# Reading a Binder Interface: A MarR-Family Regulator and Its Minibinder

## The target and its site

The target is a MarR-family transcriptional regulator from the bacterium Mycetocola reblochoni; proteins of this family bind DNA to control genes. The chain shown may be one domain of it.

Target sequence: MAATDGEIARALQRLVVETQRHVAHLAGAHGMHPTDLSAIGAILEGSTDGGPLTPGELSRRLELSAPATSAVINRLVGNSHVERHRNDDDRRSTTLQATETATAVGGALFAPLARGIAGTLDGLDDDERAVILRFLDDSIAAVARIDAELDGGGTG

The binder is an 86-residue minibinder.

Starting binder sequence: SMSSEERIERIKELLEEFEEASEDLEENNLGDDDAFEKYIEVMVELGEELFSFTKDTDDEDDLEVLREVRKEFVELVMEILMGFFL

The two are predicted to dock like this:
């Protein structure tokens, strides 16, 4: 039987909710805020993508205000999960680096989730994977377009 | 290890073990229980040794080696974690 649009939409919503619940559970188990764990992940990802993140880049990735981002960074520096690096030649270029301890903690916490996702994908061929990825990418773009259309402010 | 040279050799050995554990885990699409347990154990041990030695040394030659190992360590960890954020 073919899946309906409604079934697919509900599944996406459930995935968002379950993923958020999982992150909150992991953070609580380690005495961290959910945002702290997300920040460690983003900082680690930035290290592999092309260089260390600045606080401004972290703010954009997490969609947090500058004060909220500063609070996250201060907590993570205070518990030795993140370090700030400043270059005397470029004082506006403060970058963030996860410590090796935070890297290992993040790895241990997220590896089971990666394992679970790999298990769901294992039986899919390349064409099936391509369809899933295309659907997800197109859905993200559609939401971004809707947000842009609503940016007019107003009476609605 | 007590000496800096012995600690560097230990860390290089742990990195080799981690590279091997990462490869073994990926070959089974993360599904082998023993490979997964080994991956986690080596990751934690390498992370601890890197963190400890980085705090203990001021030697620039040591720090250069640690920076190189740290980069590879982060890359291997993030390769697995990148599967989470899709």

The site is mostly helical. Its middle is nonpolar, with the target's L44, F110, A111 and A114, while charged residues sit around it: the target's E83, E100, R115 and D122. The starting binder meets the middle with side chains such as F36, M43, F73 and F84, and pairs its D33, K55 and R70 with target charges.

Everything here is computed: the structures are modelled, and a structure prediction model's judgement of the interface, not a laboratory test, settles every outcome. Each design modifies the current lead, which changes only when a design improves on it.

## The middle: G107, F110 and A111

What happens when the starting binder takes Y39W on helix 2 and L81I on helix 3?

Prediction: The modelled interface improves, and both swaps carry forward. Y39 had no lasting contact, whereas W39 lies against the target's G107 and A111. At 81, contact with the target's F110 stays, while G107 is exchanged for A111. The larger aromatic ring at 39 may help by covering more nonpolar surface.

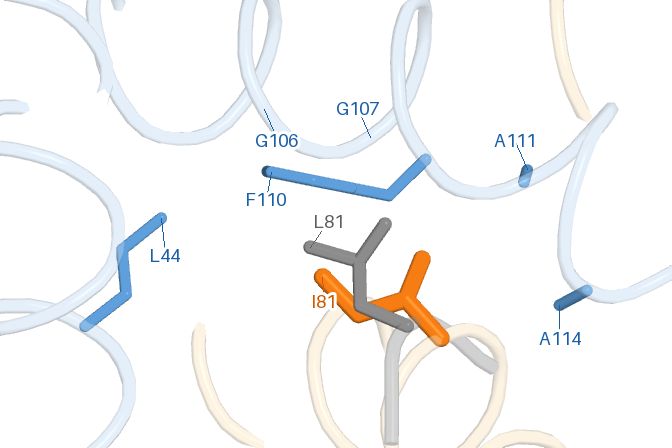
Close-up of L81I, old side chain gray, new one orange, and the target's L44, G106, G107, F110, A111 and A114 blue. In every panel, a dashed line is a polar contact in that particular model; the text goes by what most predictions agree on, which may be fewer bonds.

Can the lead accept M43Q on helix 2 together with I81G on helix 3?

Prediction: The modelled interface deteriorates badly, so the lead stands. M43 had covered the target's A104, G107 and A108, and I81 its F110 and A111. The model no longer places the binder reliably, so there are no new contacts to read. Both swaps give up nonpolar side chain, a plausible cause, but the pair cannot be separated.

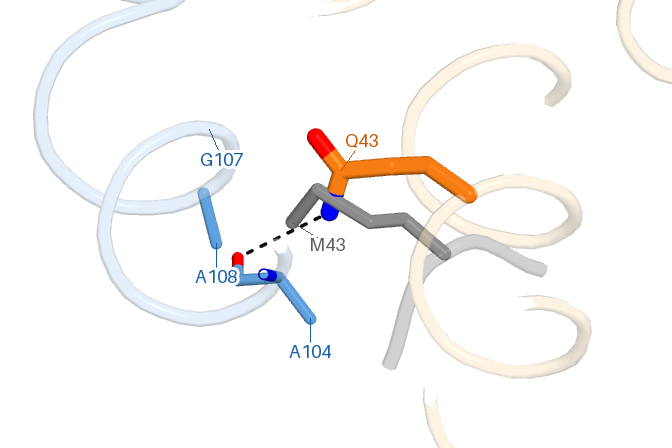
Close-up of M43Q with the target's A104, G107 and A108.

Helix 3 also carries V74 and V77. What do V74S and V77H do?

Prediction: Much deterioration in the modelled interface; neither swap is kept. V77 had rested on the target's T103, and V74 had only brushed L44 and T103. No dependable placement remains. More polar side chains probably suit these positions less well, though which swap matters more is unknown.

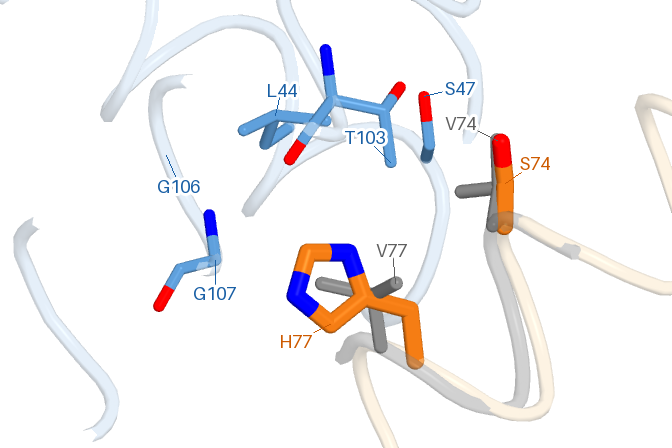
V77H and V74S laid onto the earlier design's pose, with the target's L44, S47, T103, G106 and G107.

## The rim at E100 and the binder's tail

G47N is on helix 2 and F85I in the C-terminal loop. Does the pair help?

Prediction: No, the modelled interface deteriorates, and the lead is unchanged. N47 gains contact with the target's E100 and A104, and I85 touches G41 as well as F110. Yet N29 loses its hydrogen bond to the target's D122, and G31 its backbone hydrogen bond to R115. Those losses may outweigh the gains.

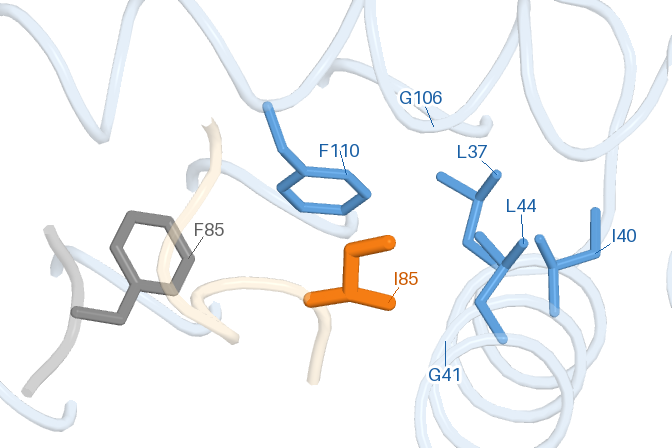
Close-up of F85I, the old binder laid onto the new pose, with the target's L37, I40, G41, L44, G106 and F110.

Consider V77I on helix 3 with F84E in the C-terminal loop. Is a charge welcome there?

Prediction: The modelled interface deteriorates sharply, and the lead stays. I77 keeps the contact with the target's T103. E84, however, loses F84's contact with A114, and neighboring F85 lets go of F110. A charged side chain is likely a poor substitute for an aromatic one beside nonpolar residues.

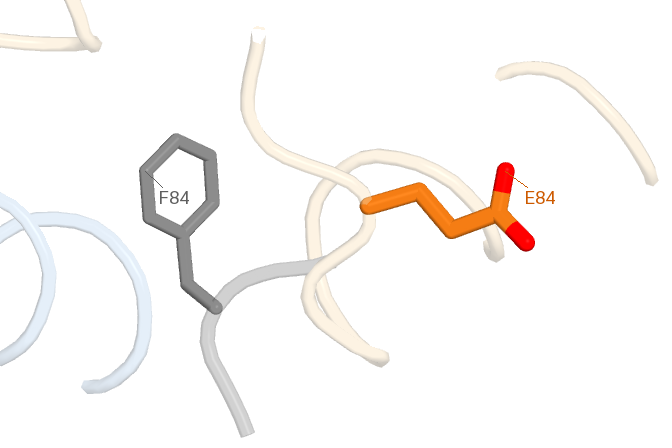
Close-up of F84E, the old binder laid onto the new pose, with no target residue close enough to be drawn.

Suppose M43L and I81Q arrive together on helices 2 and 3. What follows?

Prediction: Again the modelled interface deteriorates by a wide margin, and the lead holds. The old contacts were M43 with the target's A104, G107 and A108, and I81 with F110 and A111. The binder's placement is now uncertain, so contacts cannot explain the result. One swap stays nonpolar and the other turns polar, but blame cannot be assigned.

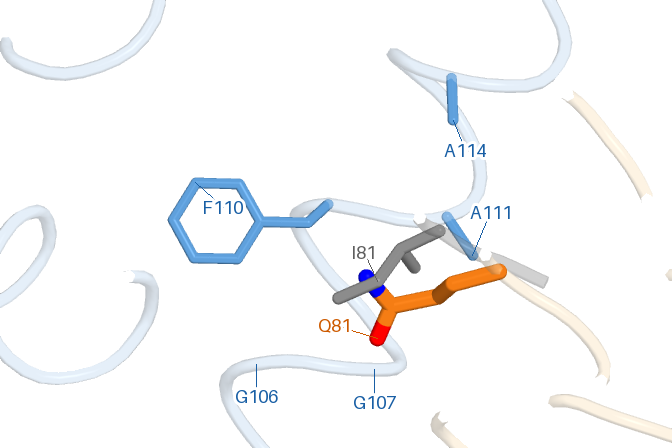
Close-up of I81Q with the target's G106, G107, F110, A111 and A114.

## The R115 loop and the T99 edge

What if G31Q enters the loop before helix 2 while F51Y changes helix 2 itself?

Prediction: The modelled interface improves, and this design becomes the current lead with both swaps. Residue 31 keeps its backbone hydrogen bond to the target's R115, and the Q31 side chain adds one to R115's backbone. Y51 leaves S80 for T99. Glutamine's polar side chain, which glycine lacks, may contribute.

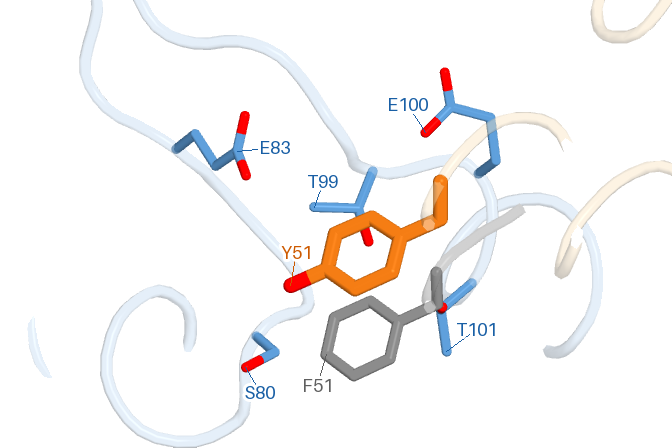
Close-up of F51Y with the target's S80, E83, T99, E100 and T101.

On helix 3, would M78A and I81F trade size to advantage?

Prediction: Far from it; the modelled interface deteriorates greatly, leaving the lead in place. A78 meets the target's T48, and F81 reaches L44, G106, G107 and F110 but leaves A111. Y51 gains E100 and V74 gains T103. Meanwhile N29 loses D122, M82 loses A114 and F84 loses F110. The bulkier F81 may disturb its surroundings, though M78A could share the blame.

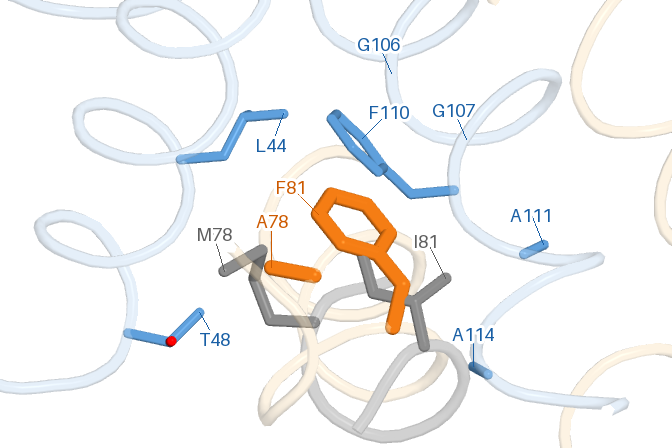
Close-up of I81F and M78A with the target's L44, T48, G106, G107, F110, A111 and A114.

## Helix 3 and the nonpolar tail

How does the lead respond to F73N and V74L, side by side on helix 3?

Prediction: Its modelled interface deteriorates, and neither swap is adopted. L74 keeps V74's contact with the target's L44. N73 loses E100 and only grazes T103, where F73 had touched both firmly. Losing a large aromatic side chain probably costs contact, although V74L is not cleared.

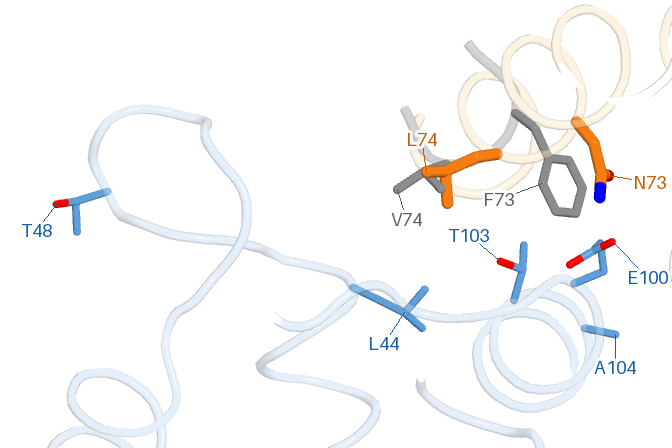
Close-up of F73N and V74L with the target's L44, T48, E100, T103 and A104.

R70Y alters helix 3 and F85I the C-terminal loop. Can tyrosine stand in for arginine?

Prediction: In this pairing, the modelled interface deteriorates, and the lead remains. Y70 touches the target's Q97 and E100 and its side chain hydrogen-bonds to A98's backbone, but R70's salt bridge with E100 is gone, as tyrosine lacks the positive charge. I85 keeps only G41 and F110 of six contacts, and L86 loses G41. Either swap could be responsible.

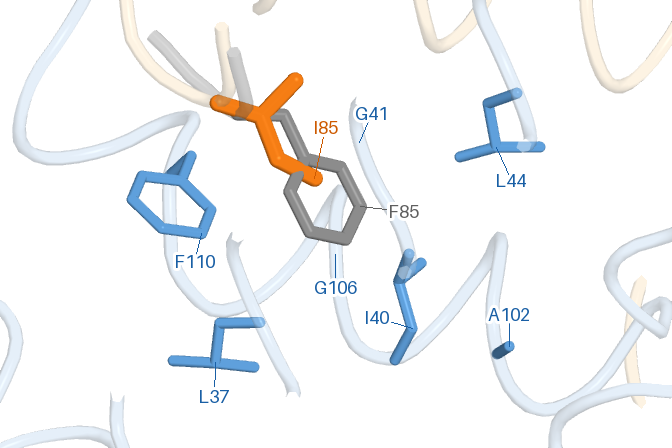
Close-up of F85I with the target's L37, I40, G41, L44, A102, G106 and F110.

Now take three swaps: F36D and Y51H on helix 2, and I81A on helix 3. Is a new salt bridge enough?

Prediction: The modelled interface deteriorates heavily; all three are dropped. D36 does pair with the target's R115, but F36's contacts with A111 and P112 vanish. H51 moves from T99 to E100, while A81 still meets F110 and A111. L25 gains R115, but N29 loses its bond to A118's backbone, and L30 loses A114 and its backbone hydrogen bond to R115. Charge at 36 may not repay the lost aromatic surface.

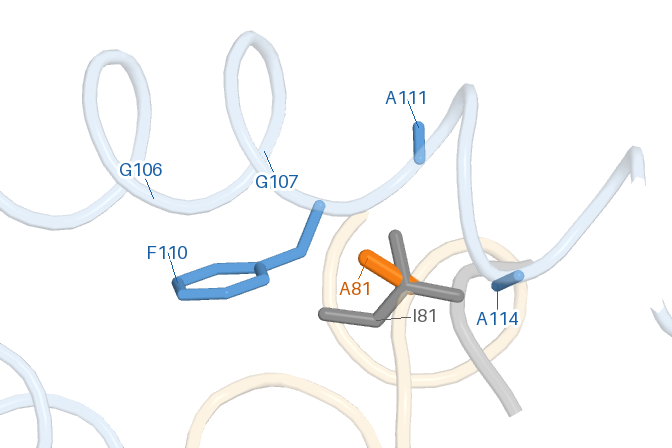
Close-up of I81A with the target's G106, G107, F110, A111 and A114.

What of E75M and I80Y on helix 3, with F84Y in the C-terminal loop?

Prediction: A large deterioration of the modelled interface, so the lead is retained. Residue 75 meets nothing on the target before or after, and residue 80 only skims A114 in both. F84 had touched the target's F110, L113, A114 and I117; Y84 keeps A114 alone. N29, W39 and M82 also lose contacts. Tyrosine's added polarity may fit this nonpolar patch less well.

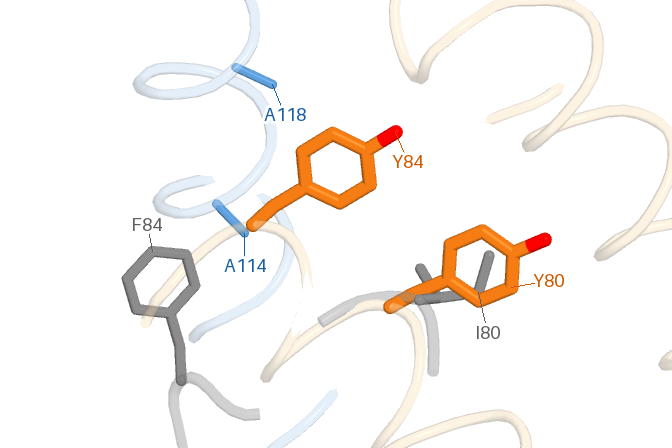
Close-up of F84Y and I80Y, the old binder laid onto the new pose, with the target's A114 and A118.

G47K on helix 2 joins F73A and V77Y on helix 3. Does the lead tolerate them?

Prediction: Not as a set: the modelled interface deteriorates severely, and none is kept. G47 had lightly met the target's E100, F73 had covered E100 and T103, and V77 had sat on T103. The binder's position can no longer be trusted. Alanine's small size at 73 is one possible cause among three.

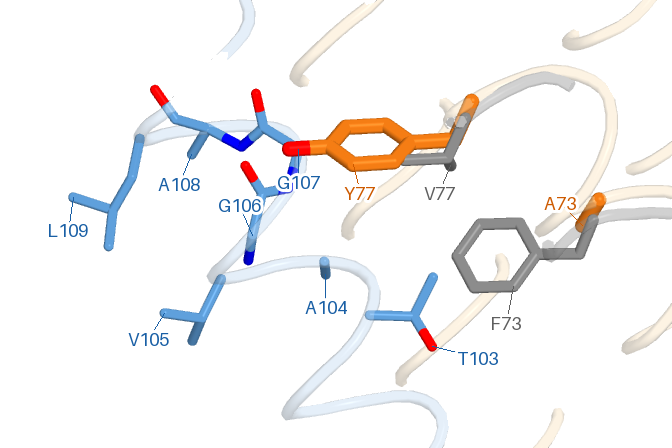
V77Y and F73A laid onto the earlier design's pose, with the target's T103, A104, V105, G106, G107, A108 and L109.

## Aromatics, charges and the ends of the site

Both G47Y on helix 2 and F85W in the C-terminal loop add bulk. Does bulk pay?

Prediction: The modelled interface holds about level, so the lead is not replaced. Y47 gains the target's E100, T101 and A104, with a hydrogen bond to T101. W85 keeps all of F85's contacts except L37, perhaps because it is also a large aromatic. V74 gains T103, but F84 loses F110.

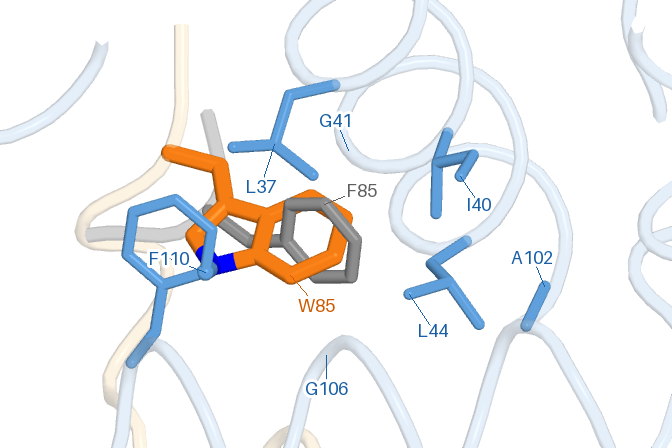
Close-up of F85W with the target's L37, I40, G41, L44, A102, G106 and F110.

K55F sits on helix 2 and L86E at the very C-terminus. What becomes of the lead?

Prediction: Its modelled interface deteriorates greatly, and both swaps are rejected. Residue 55 has no firm target contact in either version. L86 had met the target's G41 and E45; E86 meets neither, perhaps because its negative charge is unwelcome near E45. Gains by R70, V74 and F84 accompany losses by N29, at A118 and D122, and by L30 at A114.

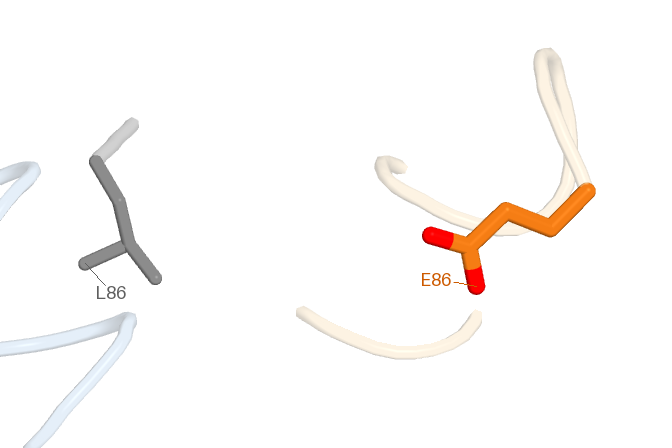
Close-up of L86E, the old binder laid onto the new pose, with no target residue close enough to be drawn.

Three swaps meet the nonpolar middle: W39Y on helix 2, I81S on helix 3 and M82F in the loop after it. Do they balance?

Prediction: Roughly, yes; the modelled interface is little changed, and the lead stays. Y39 keeps only a faint touch on the target's A111. S81 gives up F110 but contacts G107 and A111, its side chain hydrogen-bonding to G107's backbone. F82 swaps A114 for L44, G106, G107 and F110, while F84 loses F110 and L86 loses G41. The larger aromatic at 82 may offset losses elsewhere.

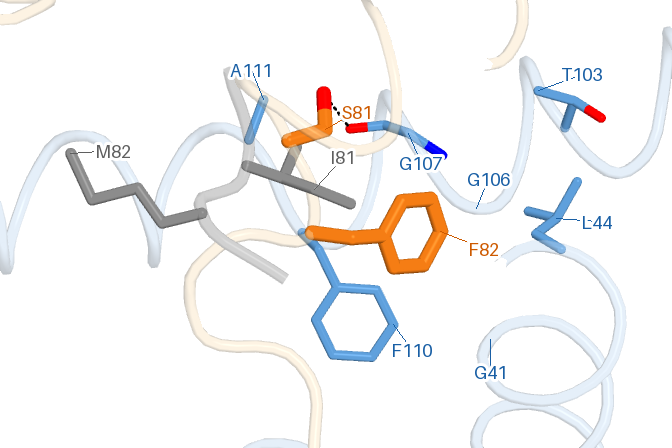
Close-up of I81S and M82F with the target's G41, L44, T103, G106, G107, F110 and A111.

Could Q31L in the loop and R70I on helix 3 replace polar side chains with nonpolar ones?

Prediction: The modelled interface deteriorates drastically, so both polar residues stay. Q31's side chain had hydrogen-bonded to the backbone of the target's R115, and R70 had paired with E100. Leucine and isoleucine side chains can do neither, a likely reason, though the binder's placement is too unsure to show what replaces them.

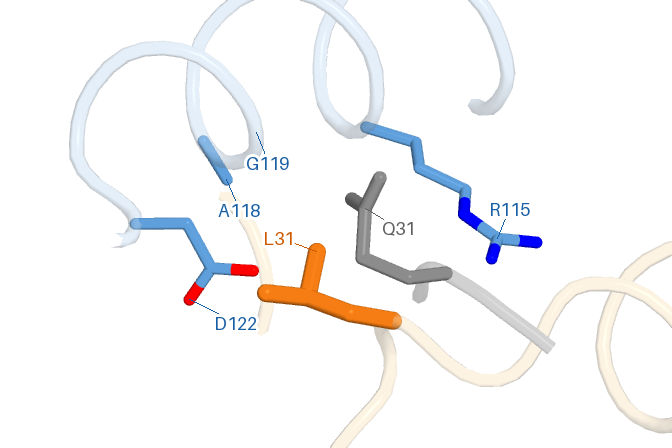
Close-up of Q31L with the target's R115, A118, G119 and D122.

L50M and T54R lie on helix 2, M82F in the C-terminal loop. What does this trio do?

Prediction: The modelled interface improves, and all three swaps enter the current lead. R54 forms salt bridges with the target's E83 and E100, where T54 had only skirted E100; opposite charges offer a sensible reason. M50 keeps E100, and F82 adds A118 to A114. Y51 gains E100 and T101, and N29 gains A118, while W39 loses A111 and F73 loses E100. The trio's shares remain unresolved.

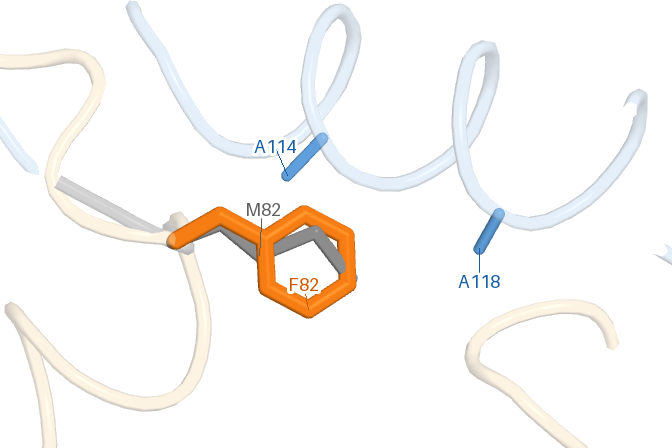
Close-up of M82F with the target's A114 and A118.

That last lead is the overall best. It differs from the start by G31Q, Y39W, L50M, F51Y, T54R, L81I and M82F, and its interface is predicted confidently and judged far better than the starting one.

Final binder sequence: SMSSEERIERIKELLEEFEEASEDLEENNLQDDDAFEKWIEVMVELGEEMYSFRKDTDDEDDLEVLREVRKEFVELVMEIIFGFFL

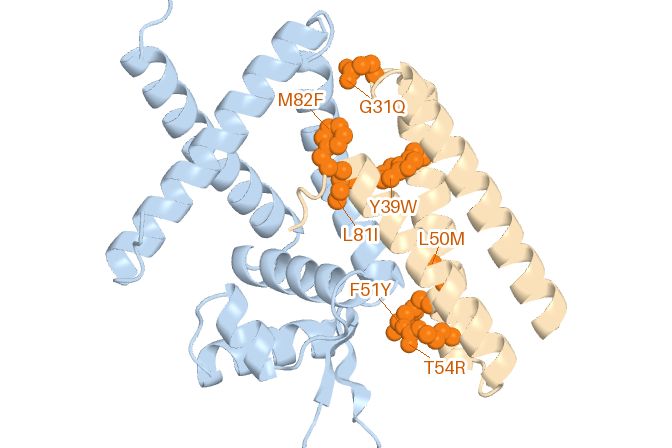
The whole final complex, target pale blue and binder pale orange, with side chains that differ from the start as orange spheres.

## What this target wants from a binder

The predictions favor a nonpolar center. Binder positions 36, 73, 84 and 85 favor large aromatics against the target's A111, P112, T103, F110 and A114: smaller, charged or more polar replacements all came with deterioration, though always beside other swaps. At 85, tryptophan held level and isoleucine twice did not. Phenylalanine at 82 appears in one improved and one level design.

M43 and I81 are best left alone. Replacements at 43 failed only alongside changes at 81, where glycine, glutamine, phenylalanine and alanine all accompanied large losses, yet serine held level in company. Size or polarity alone therefore does not explain 81. V77 suits the contact with T103, and L86 should not become acidic.

At the rim, the predictions favor positive charge facing the target's E83 and E100, from R54, K55 and R70, and negative charge from D33 facing R115, a pairing never altered here. Q31 adds a polar side chain near R115, and N29 hydrogen-bonds to D122 and the backbone of A118.

What to avoid is trading the nonpolar middle for charge, or the charged rim for nonpolar side chains. Because every design combined swaps, these lessons are leanings, and testing swaps singly would sharpen them.